The target was a DUF1934 domain-containing protein from Gorillibacterium. Its binding site lay mostly on β-strands, where aromatic and aliphatic side chains were mixed with serines and charged residues.

Target sequence: MNNKNKVKLTLNSCSNEETICLTYLADRYVKGVNQYFRYTEVEGTGRTVTLLKVGPEEIRVIRQGDIESEQTFAVGEFRPGFYRTEQGTLQLSTQTSLVSVHLEEGLGTVEWAYEMHLAGEFVGKYQLAVLIEEAGLC

Starting nanobody (VHH), numbered sequentially along the chain: QVQLQESGGGLVQPGGSLRLSCIASGRTSLLDVMGWFRQVPGKERTFVSGIILATGKTYYVNSVKGRFTISRDRAKNTVYLQMNSLKPEDTAVYYCAAMDFLFPKLYWGQGTQVTVSS

Predicted starting complex, target first:
Amino acid sequence: MNNKNKVKLTLNSCSNEETICLTYLADRYVKGVNQYFRYTEVEGTGRTVTLLKVGPEEIRVIRQGDIESEQTFAVGEFRPGFYRTEQGTLQLSTQTSLVSVHLEEGLGTVEWAYEMHLAGEFVGKYQLAVLIEEAGLC
Amino acid sequence: QVQLQESGGGLVQPGGSLRLSCIASGRTSLLDVMGWFRQVPGKERTFVSGIILATGKTYYVNSVKGRFTISRDRAKNTVYLQMNSLKPEDTAVYYCAAMDFLFPKLYWGQGTQVTVSS
Repeated sequence: MNNKNKVKLTLNSCSNEETICLTYLADRYVKGVNQYFRYTEVEGTGRTVTLLKVGPEEIRVIRQGDIESEQTFAVGEFRPGFYRTEQGTLQLSTQTSLVSVHLEEGLGTVEWAYEMHLAGEFVGKYQLAVLIEEAGLC
Repeated sequence: QVQLQESGGGLVQPGGSLRLSCIASGRTSLLDVMGWFRQVPGKERTFVSGIILATGKTYYVNSVKGRFTISRDRAKNTVYLQMNSLKPEDTAVYYCAAMDFLFPKLYWGQGTQVTVSS
């Protein structure tokens, strides 16, 4: 199943005692040690293509379209990122405490935890989990 | 999704006061910061004030420090901007803004007009 190019992503998080569950159909491909998942977020008339790059110790999230942003999550590292709007670009940086990748042939779980900083100021702590399953099976 | 609704704008004389409100609805538990921007016709929207919802820490552009106060009521999902000692140069459309930082997303209100003139 190493070239299966359609998967279902289920994103779960817990923030402020609320659980969020979002599901996307994604294109999957592999390049070297990294696995890539590309999906589209639609909200009203806006469309954003999101690329989730999953490495052994690093997650990178790149969004292009209605939302333009980039965040990198590398364990034990403070990494710069951004969120671009028509009104300007926000500097969003991450300090990552956990990256856990358990994938067999591109299926399984990916989890990461981090602190977010807006222009150098701590804003909050977050944890995300992604379940990756075969798509299109009814 | 999150929706923001401003209110409280209007016409006021120089030296007067107004209190703006912004009510958030939808998935508001995701919001980490809220704040205010303003826009004069033909110019870019600029930052006025912000507040971190969890801690209550506040931020202001220099031109409004000492005159404007941002506050929050977390139970009502509302932020306020108390604007005192208003000047003609404060005339603008004031926009509420909010952001979650999960997979981050910025939300905007539709704006409320503030006019300071004799």

All structures were modeled, so every effect on binding is a prediction rather than a measurement. Each mutant was compared with its parent, the best design at that point.

## Mutant 1: D32Y

With D32Y in CDR1, predicted binding remained about the same. Asp32 had touched target Val123 and hydrogen-bonded to target Tyr126. The tyrosine still rested against Tyr126 but bonded to target Ser15 instead, apparently an even exchange. The starting design remained the parent.

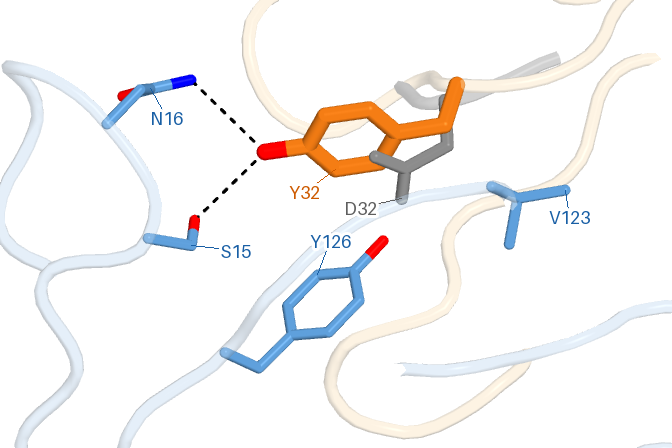
D32Y is shown with the old side chain in gray, the new one in orange, and target Ser15, Asn16, Val123 and Tyr126 in blue. Here and below, any dashes link polar atoms that lie close in one sampled model; the text follows the consensus of the predictions, so the two can differ.

## Mutant 2: P104F

P104F, in CDR3, seemed favorable to modeled binding. Phenylalanine kept the proline's contacts with target Tyr83 and Leu92 and also reached Gln71 and Met116, while its backbone hydrogen bond switched from target Arg63 to Tyr83. Broader packing, or release of proline's backbone constraint, may have outweighed the loss of CDR2's polar bonds to target Glu121. This mutant became the parent.

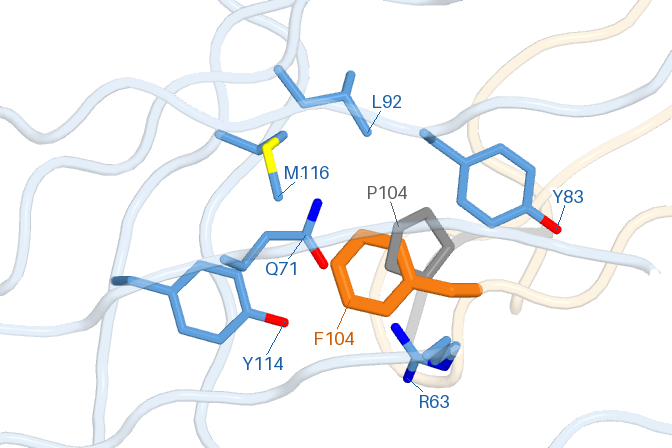
P104F is shown with target Arg63, Gln71, Tyr83, Leu92 and Met116.

## Mutant 3: R27Y/F101W/F104Y

Next came R27Y/F101W/F104Y, which was predicted to hurt binding severely. In the parent, Arg27 of CDR1 lay against target Ile20, while Phe101 and Phe104 of CDR3 shared target Leu92 and Met116. The mutant could not be placed reliably on the target, so its contacts were unknown and no single replacement could be blamed. It was discarded.

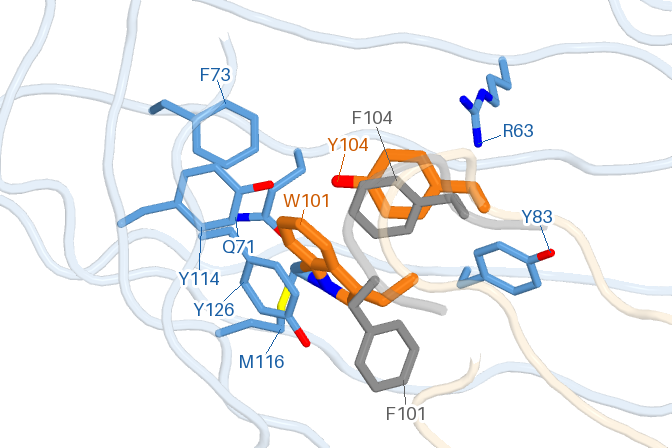
F101W/F104Y is shown with target Arg63, Gln71, Tyr83, Met116 and Tyr126.

## Mutant 4: F101W

With F101W alone, the binder was predicted to fall far short of the parent. Phe101 had nestled among target Leu90, Leu92, Met116, Val123 and Tyr126, whereas tryptophan gave no dependable model of the complex. The larger ring probably did not fit, which could also have sufficed to impair the preceding mutant. Phe101 was retained.

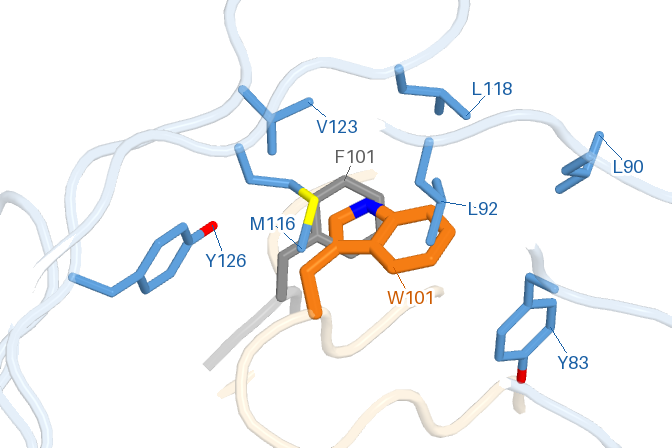
F101W is shown with target Leu90, Leu92, Met116, Val123 and Tyr126.

## Mutant 5: F104N

F104N was predicted to favor complex formation. Asparagine gave up the ring's contacts with target Tyr83, Leu92 and Met116, stayed against target Arg63, and hydrogen-bonded to target Ser69 and the Ile67 backbone. Binder Phe101 meanwhile gained contact with Tyr83. A small amide seemed to suit the nearby polar groups better than a ring did, and Asn104 was carried forward.

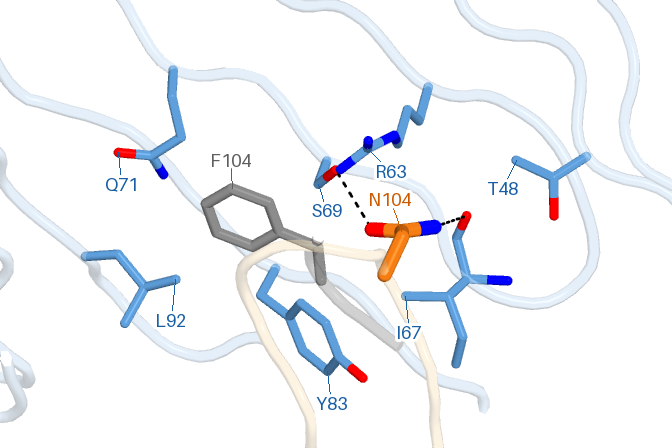
F104N is shown with target Arg63, Ile67, Ser69, Tyr83 and Leu92.

## Mutant 6: R27K

For R27K, computed binding was essentially unchanged. Arg27 had formed a salt bridge with target Glu18 and touched target Ile20, while lysine found no lasting partner. The arginine's contacts therefore appeared to contribute little. The parent was kept.

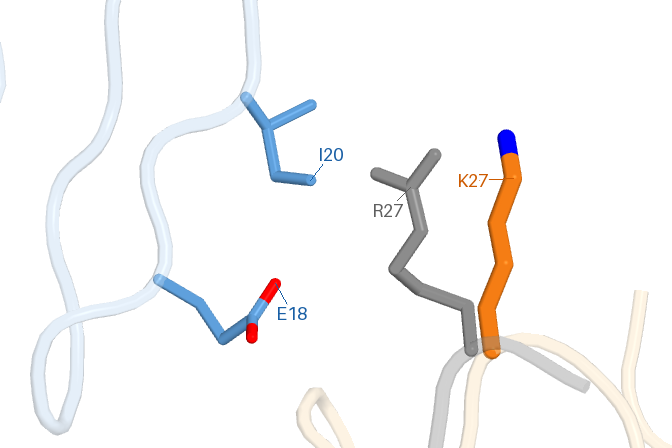
R27K is shown with target Glu18 and Ile20.

## Mutant 7: S29K/L30E/F103R

The combination S29K/L30E/F103R seemed unfavorable to predicted binding. Lys29 traded the serine's hydrogen bond with target Glu18 for a backbone bond to target Asn16. Arg103 lost the phenylalanine's contact with target Leu22 but bonded to target Ser13. Glu30 touched target Ile20 as leucine had, yet brought a negative charge close to Glu18. Repulsion was a plausible cause, though not an isolated one, and the set was dropped.

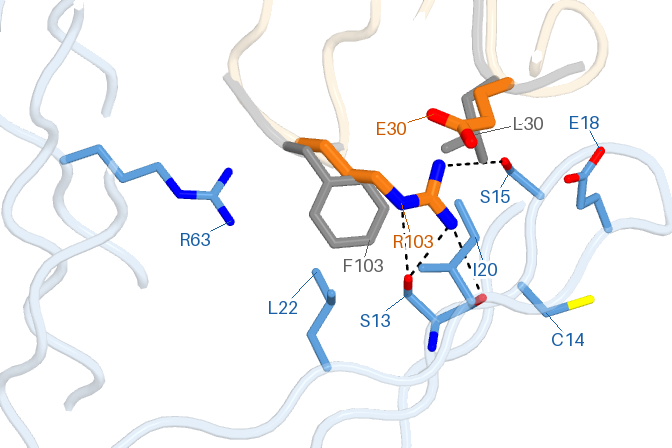
L30E/F103R is shown with target Ser13, Glu18, Ile20 and Leu22.

## Mutant 8: S29R

S29R made no appreciable difference to modeled binding. Serine had hydrogen-bonded to target Glu18, and arginine simply leaned against that residue. A positive charge near an acid thus did not guarantee a salt bridge. The parent kept Ser29.

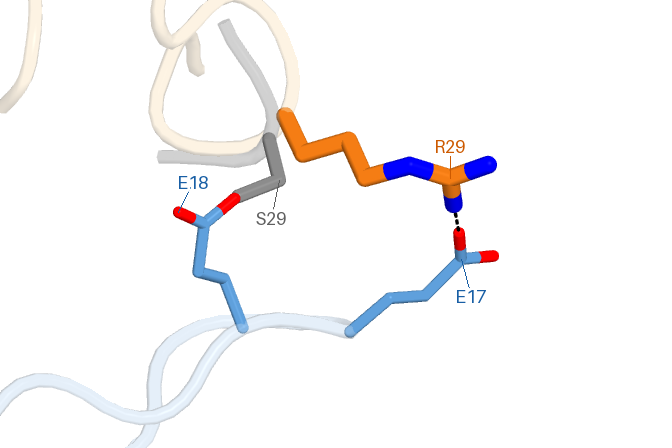
S29R is shown with target Glu17 and Glu18.

## Mutant 9: S29L/A54V/F103M

With S29L/A54V/F103M in place, the binder roughly matched the parent's predicted binding. Leu29 touched target Glu18 without the serine's hydrogen bond. In CDR2, Ala54 had only grazed target Val123, and valine met target Phe122. Met103 covered target Ile20 and Leu22 as phenylalanine had, suggesting that an aromatic ring was dispensable there. None was adopted.

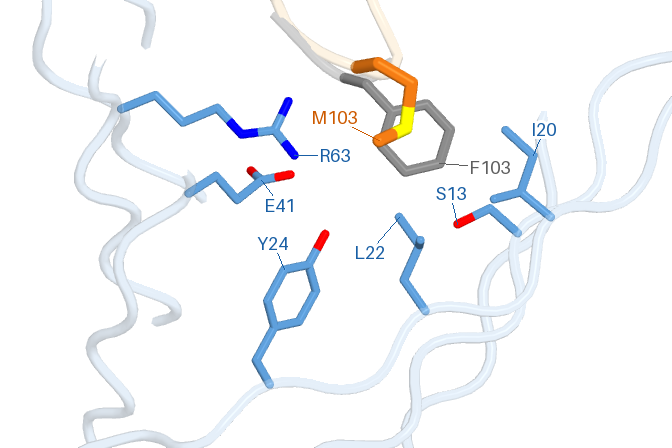
F103M is shown with target Ser13, Ile20, Leu22 and Arg63.

## Mutant 10: M99W/L102Y/L106V

M99W/L102Y/L106V, all in CDR3, was predicted to disfavor complex formation strongly. Trp99 added target Tyr83 and Thr85 to the methionine's contact with Leu90. Tyr102 kept the leucine's place on target Tyr126 and Leu128 and bonded to target Ser13. Val106 retained target Ile67 but lost Thr85. These contacts did not explain so large a decline, although crowding by the larger rings was possible. The parent stood.

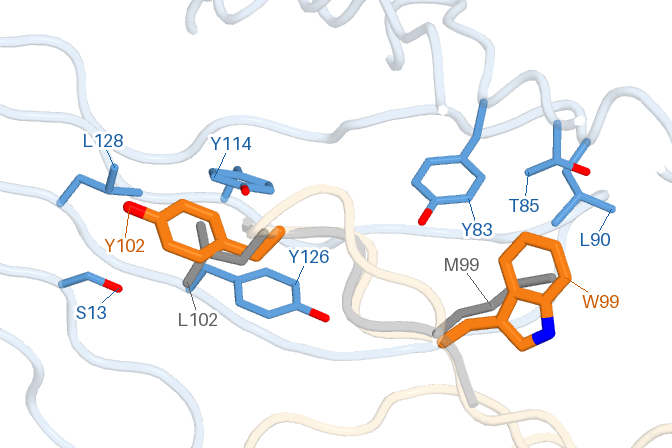
M99W/L102Y is shown with target Ser13, Tyr83, Thr85, Leu90, Tyr126 and Leu128.

## Mutant 11: I52Y

With I52Y in CDR2, computed binding deteriorated sharply. Isoleucine had rested on target Glu121 and Val123. Tyrosine lost Val123 and reached target Leu118, hydrogen-bonding to its backbone. The compact branched side chain presumably fitted this surface better, and Ile52 was kept.

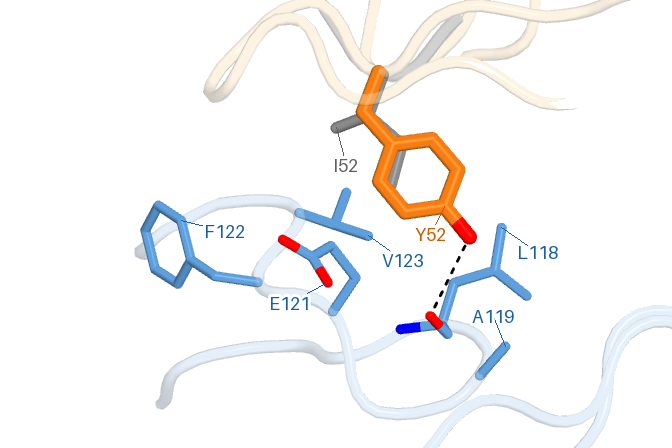
I52Y is shown with target Leu118, Glu121 and Val123.

## Mutant 12: D100P

D100P appeared highly unfavorable to predicted binding. Asp100 had made only glancing contact with target Tyr83, yet the mutant yielded no reliable bound arrangement. Proline restricts the backbone and lacks an amide hydrogen, so it may have distorted CDR3 beside binder Phe101. It was not adopted.

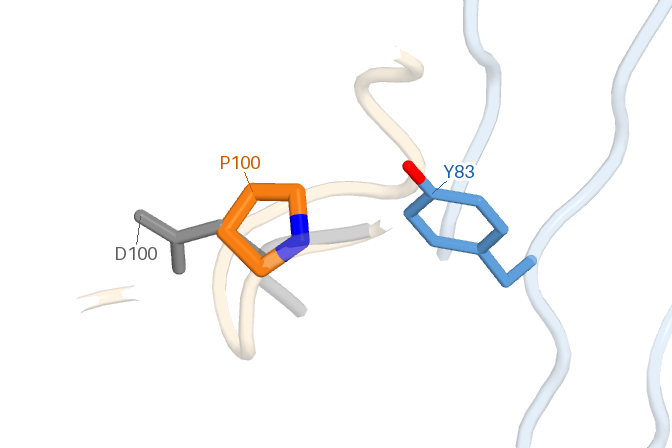
D100P is shown laid onto the parent's pose, with target Tyr83.

## Mutant 13: K105R

The next replacement, K105R in CDR3, was not predicted to change binding much. Arginine preserved the lysine's salt bridge to target Glu43 and backbone hydrogen bond to target Tyr83, and added a bridge to target Glu41. Extra ion pairs often yield little because both partners must shed water, which may have applied here. Lys105 remained.

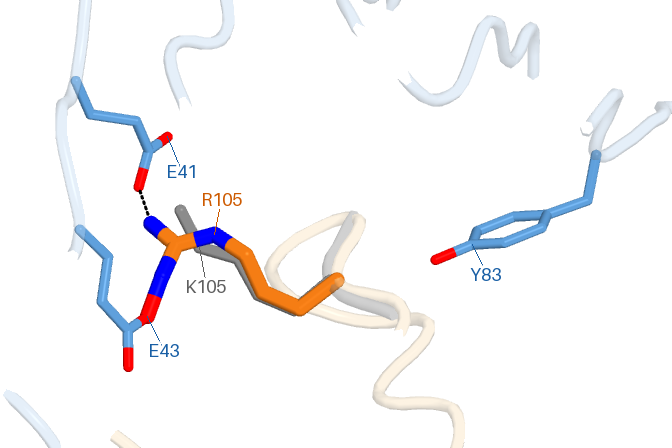
K105R is shown with target Glu41, Glu43 and Tyr83.

## Mutant 14: S29R/F103H/L106D

With S29R/F103H/L106D in place, the binder was predicted to outbind the parent. Arg29 exchanged the serine's hydrogen bond to target Glu18 for a salt bridge with Glu17 and a backbone bond to Asn16. His103 left the phenylalanine's partners, target Ile20 and Leu22, and hydrogen-bonded to target Ser13. Asp106 kept the leucine's contact with target Ile67, lost Thr85 and bonded to Tyr83.

The new polar pairings probably helped, but no single replacement could be credited, and S29R alone had been neutral. All three entered the new parent.

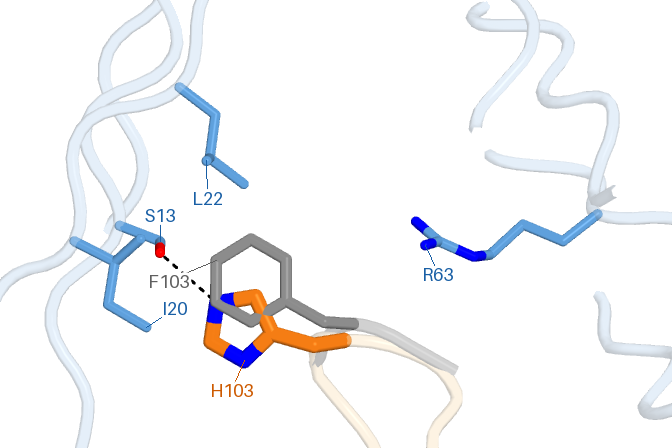
F103H is shown with target Ser13, Ile20, Leu22 and Arg63.

## Mutant 15: D106N

D106N was predicted to leave complex formation largely unaffected. Like aspartate, asparagine lay against target Ile67 and Tyr83 and hydrogen-bonded to the latter. The negative charge therefore seemed unnecessary. The parent retained Asp106.

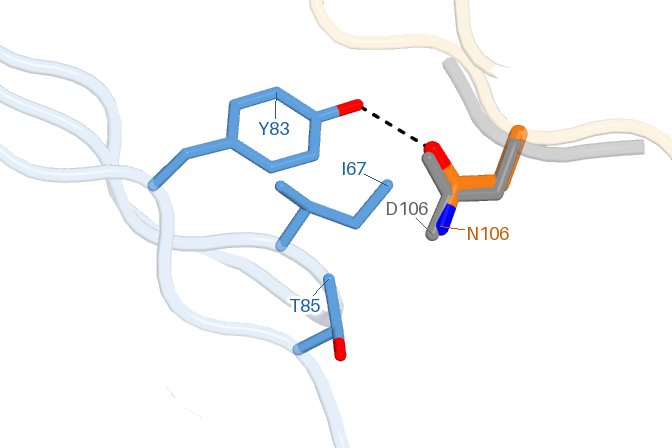
D106N is shown with target Ile67, Tyr83 and Thr85.

## Mutant 16: N104W

For N104W, modeled binding fell far below the parent's. Tryptophan extended to target Gln71, Tyr83, Leu92 and Met116 but forfeited the asparagine's hydrogen bonds to target Ser69 and Ile67. Binder Met99 also lost target Leu90, and binder Phe101 lost Tyr83, suggesting that the bulky ring disturbed its neighbors. The mutant was discarded.

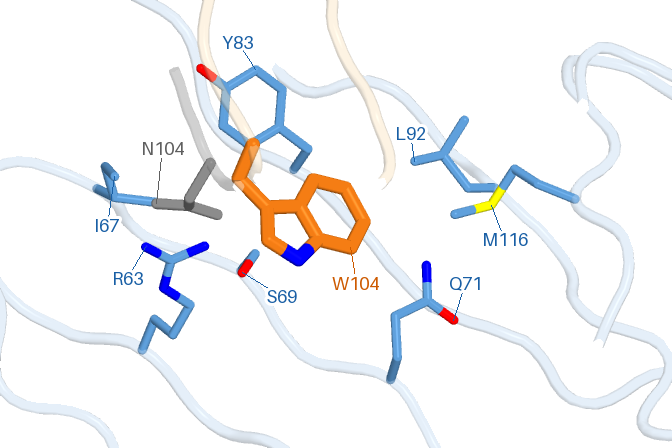
N104W is shown with target Arg63, Ile67, Ser69, Tyr83, Leu92 and Met116.

## Mutant 17: N104Y

N104Y seemed unfavorable to computed binding, though less so than tryptophan. Tyrosine touched target Tyr83 and hydrogen-bonded to target Gln71, but the asparagine's bonds to target Ser69 and Ile67 were again lost. A hydroxyl on a long ring was apparently no substitute for the short amide, and Asn104 stayed.

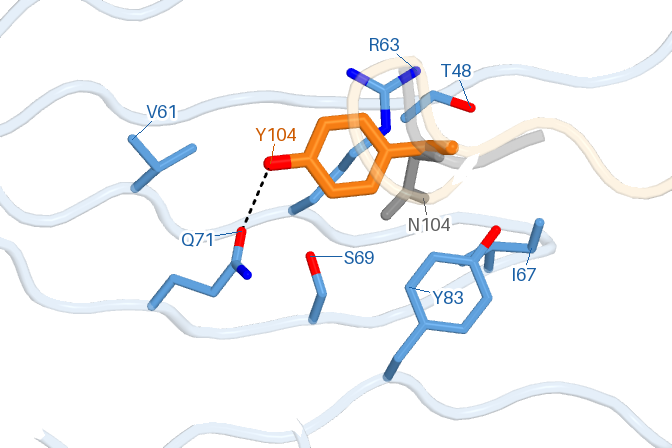
N104Y is shown with target Arg63, Ile67, Ser69, Gln71 and Tyr83.

## Mutant 18: R27K

R27K, now placed in the newer parent, had little predicted effect on binding. Lysine kept the salt bridge to target Glu18 but lost the arginine's contact with target Ile20 and its bond to the target Thr19 backbone. As before, those contacts seemed dispensable. The parent was unchanged.

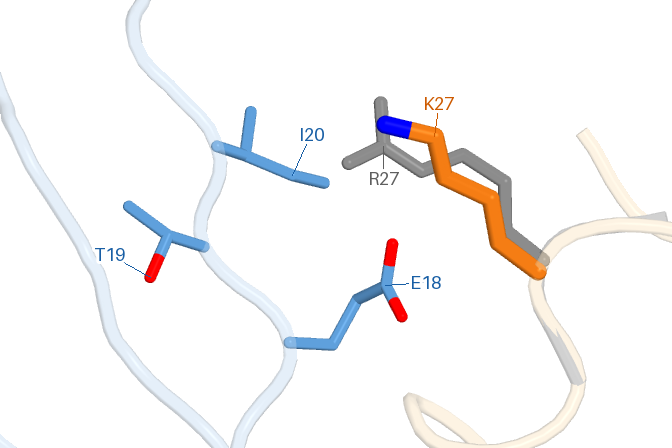
R27K is shown with target Glu18, Thr19 and Ile20.

## The resulting design

The best design was mutant 14, which differed from the start by S29R/F103H/P104N/L106D. Its predicted binding was far better than the starting design's, and its interface was modeled with confidence.

Final sequence: QVQLQESGGGLVQPGGSLRLSCIASGRTRLLDVMGWFRQVPGKERTFVSGIILATGKTYYVNSVKGRFTISRDRAKNTVYLQMNSLKPEDTAVYYCAAMDFLHNKDYWGQGTQVTVSS

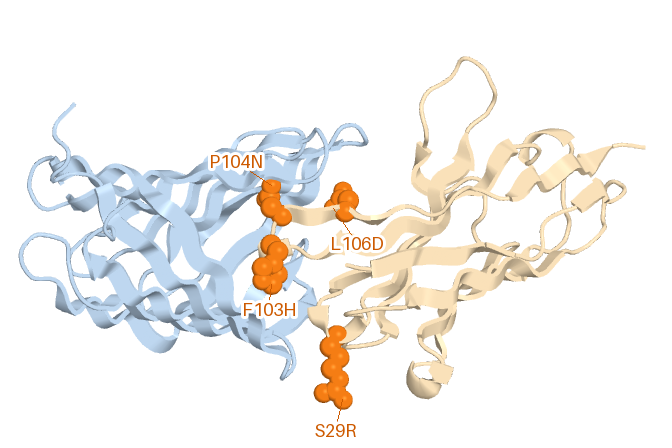
The whole final complex is shown with the target in pale blue, the binder in pale orange, and the side chains that differ from the start as orange spheres.

The predictions favored an interface carried by CDR3, with a hydrophobic center of moderate size. Binder Phe101 sat among target Tyr83, Leu90, Leu92, Met116 and Val123. It was supported by Met99 on target Leu90, Leu102 on target Tyr126 and Leu128, and Ile52 of CDR2 on target Val123.

Beside that center, they favored compact hydrogen-bonding side chains. The clearest case was binder Asn104, paired with target Ser69 and the Ile67 backbone. Binder His103 and Asp106, facing target Ser13 and Tyr83, were supported only as a group with Arg29, and asparagine served about equally at 106. Either lysine or arginine suited binder positions 27 and 105, near the target's glutamates.

The predictions argued against tryptophan at binder position 101, large rings in place of Asn104, tyrosine at 52 and proline at 100. Less certainly, because these came in combinations, they also disfavored larger rings at 99 and 102 and an acid at 30, close to target Glu18. On this surface, added bulk often bought more contact without better predicted binding.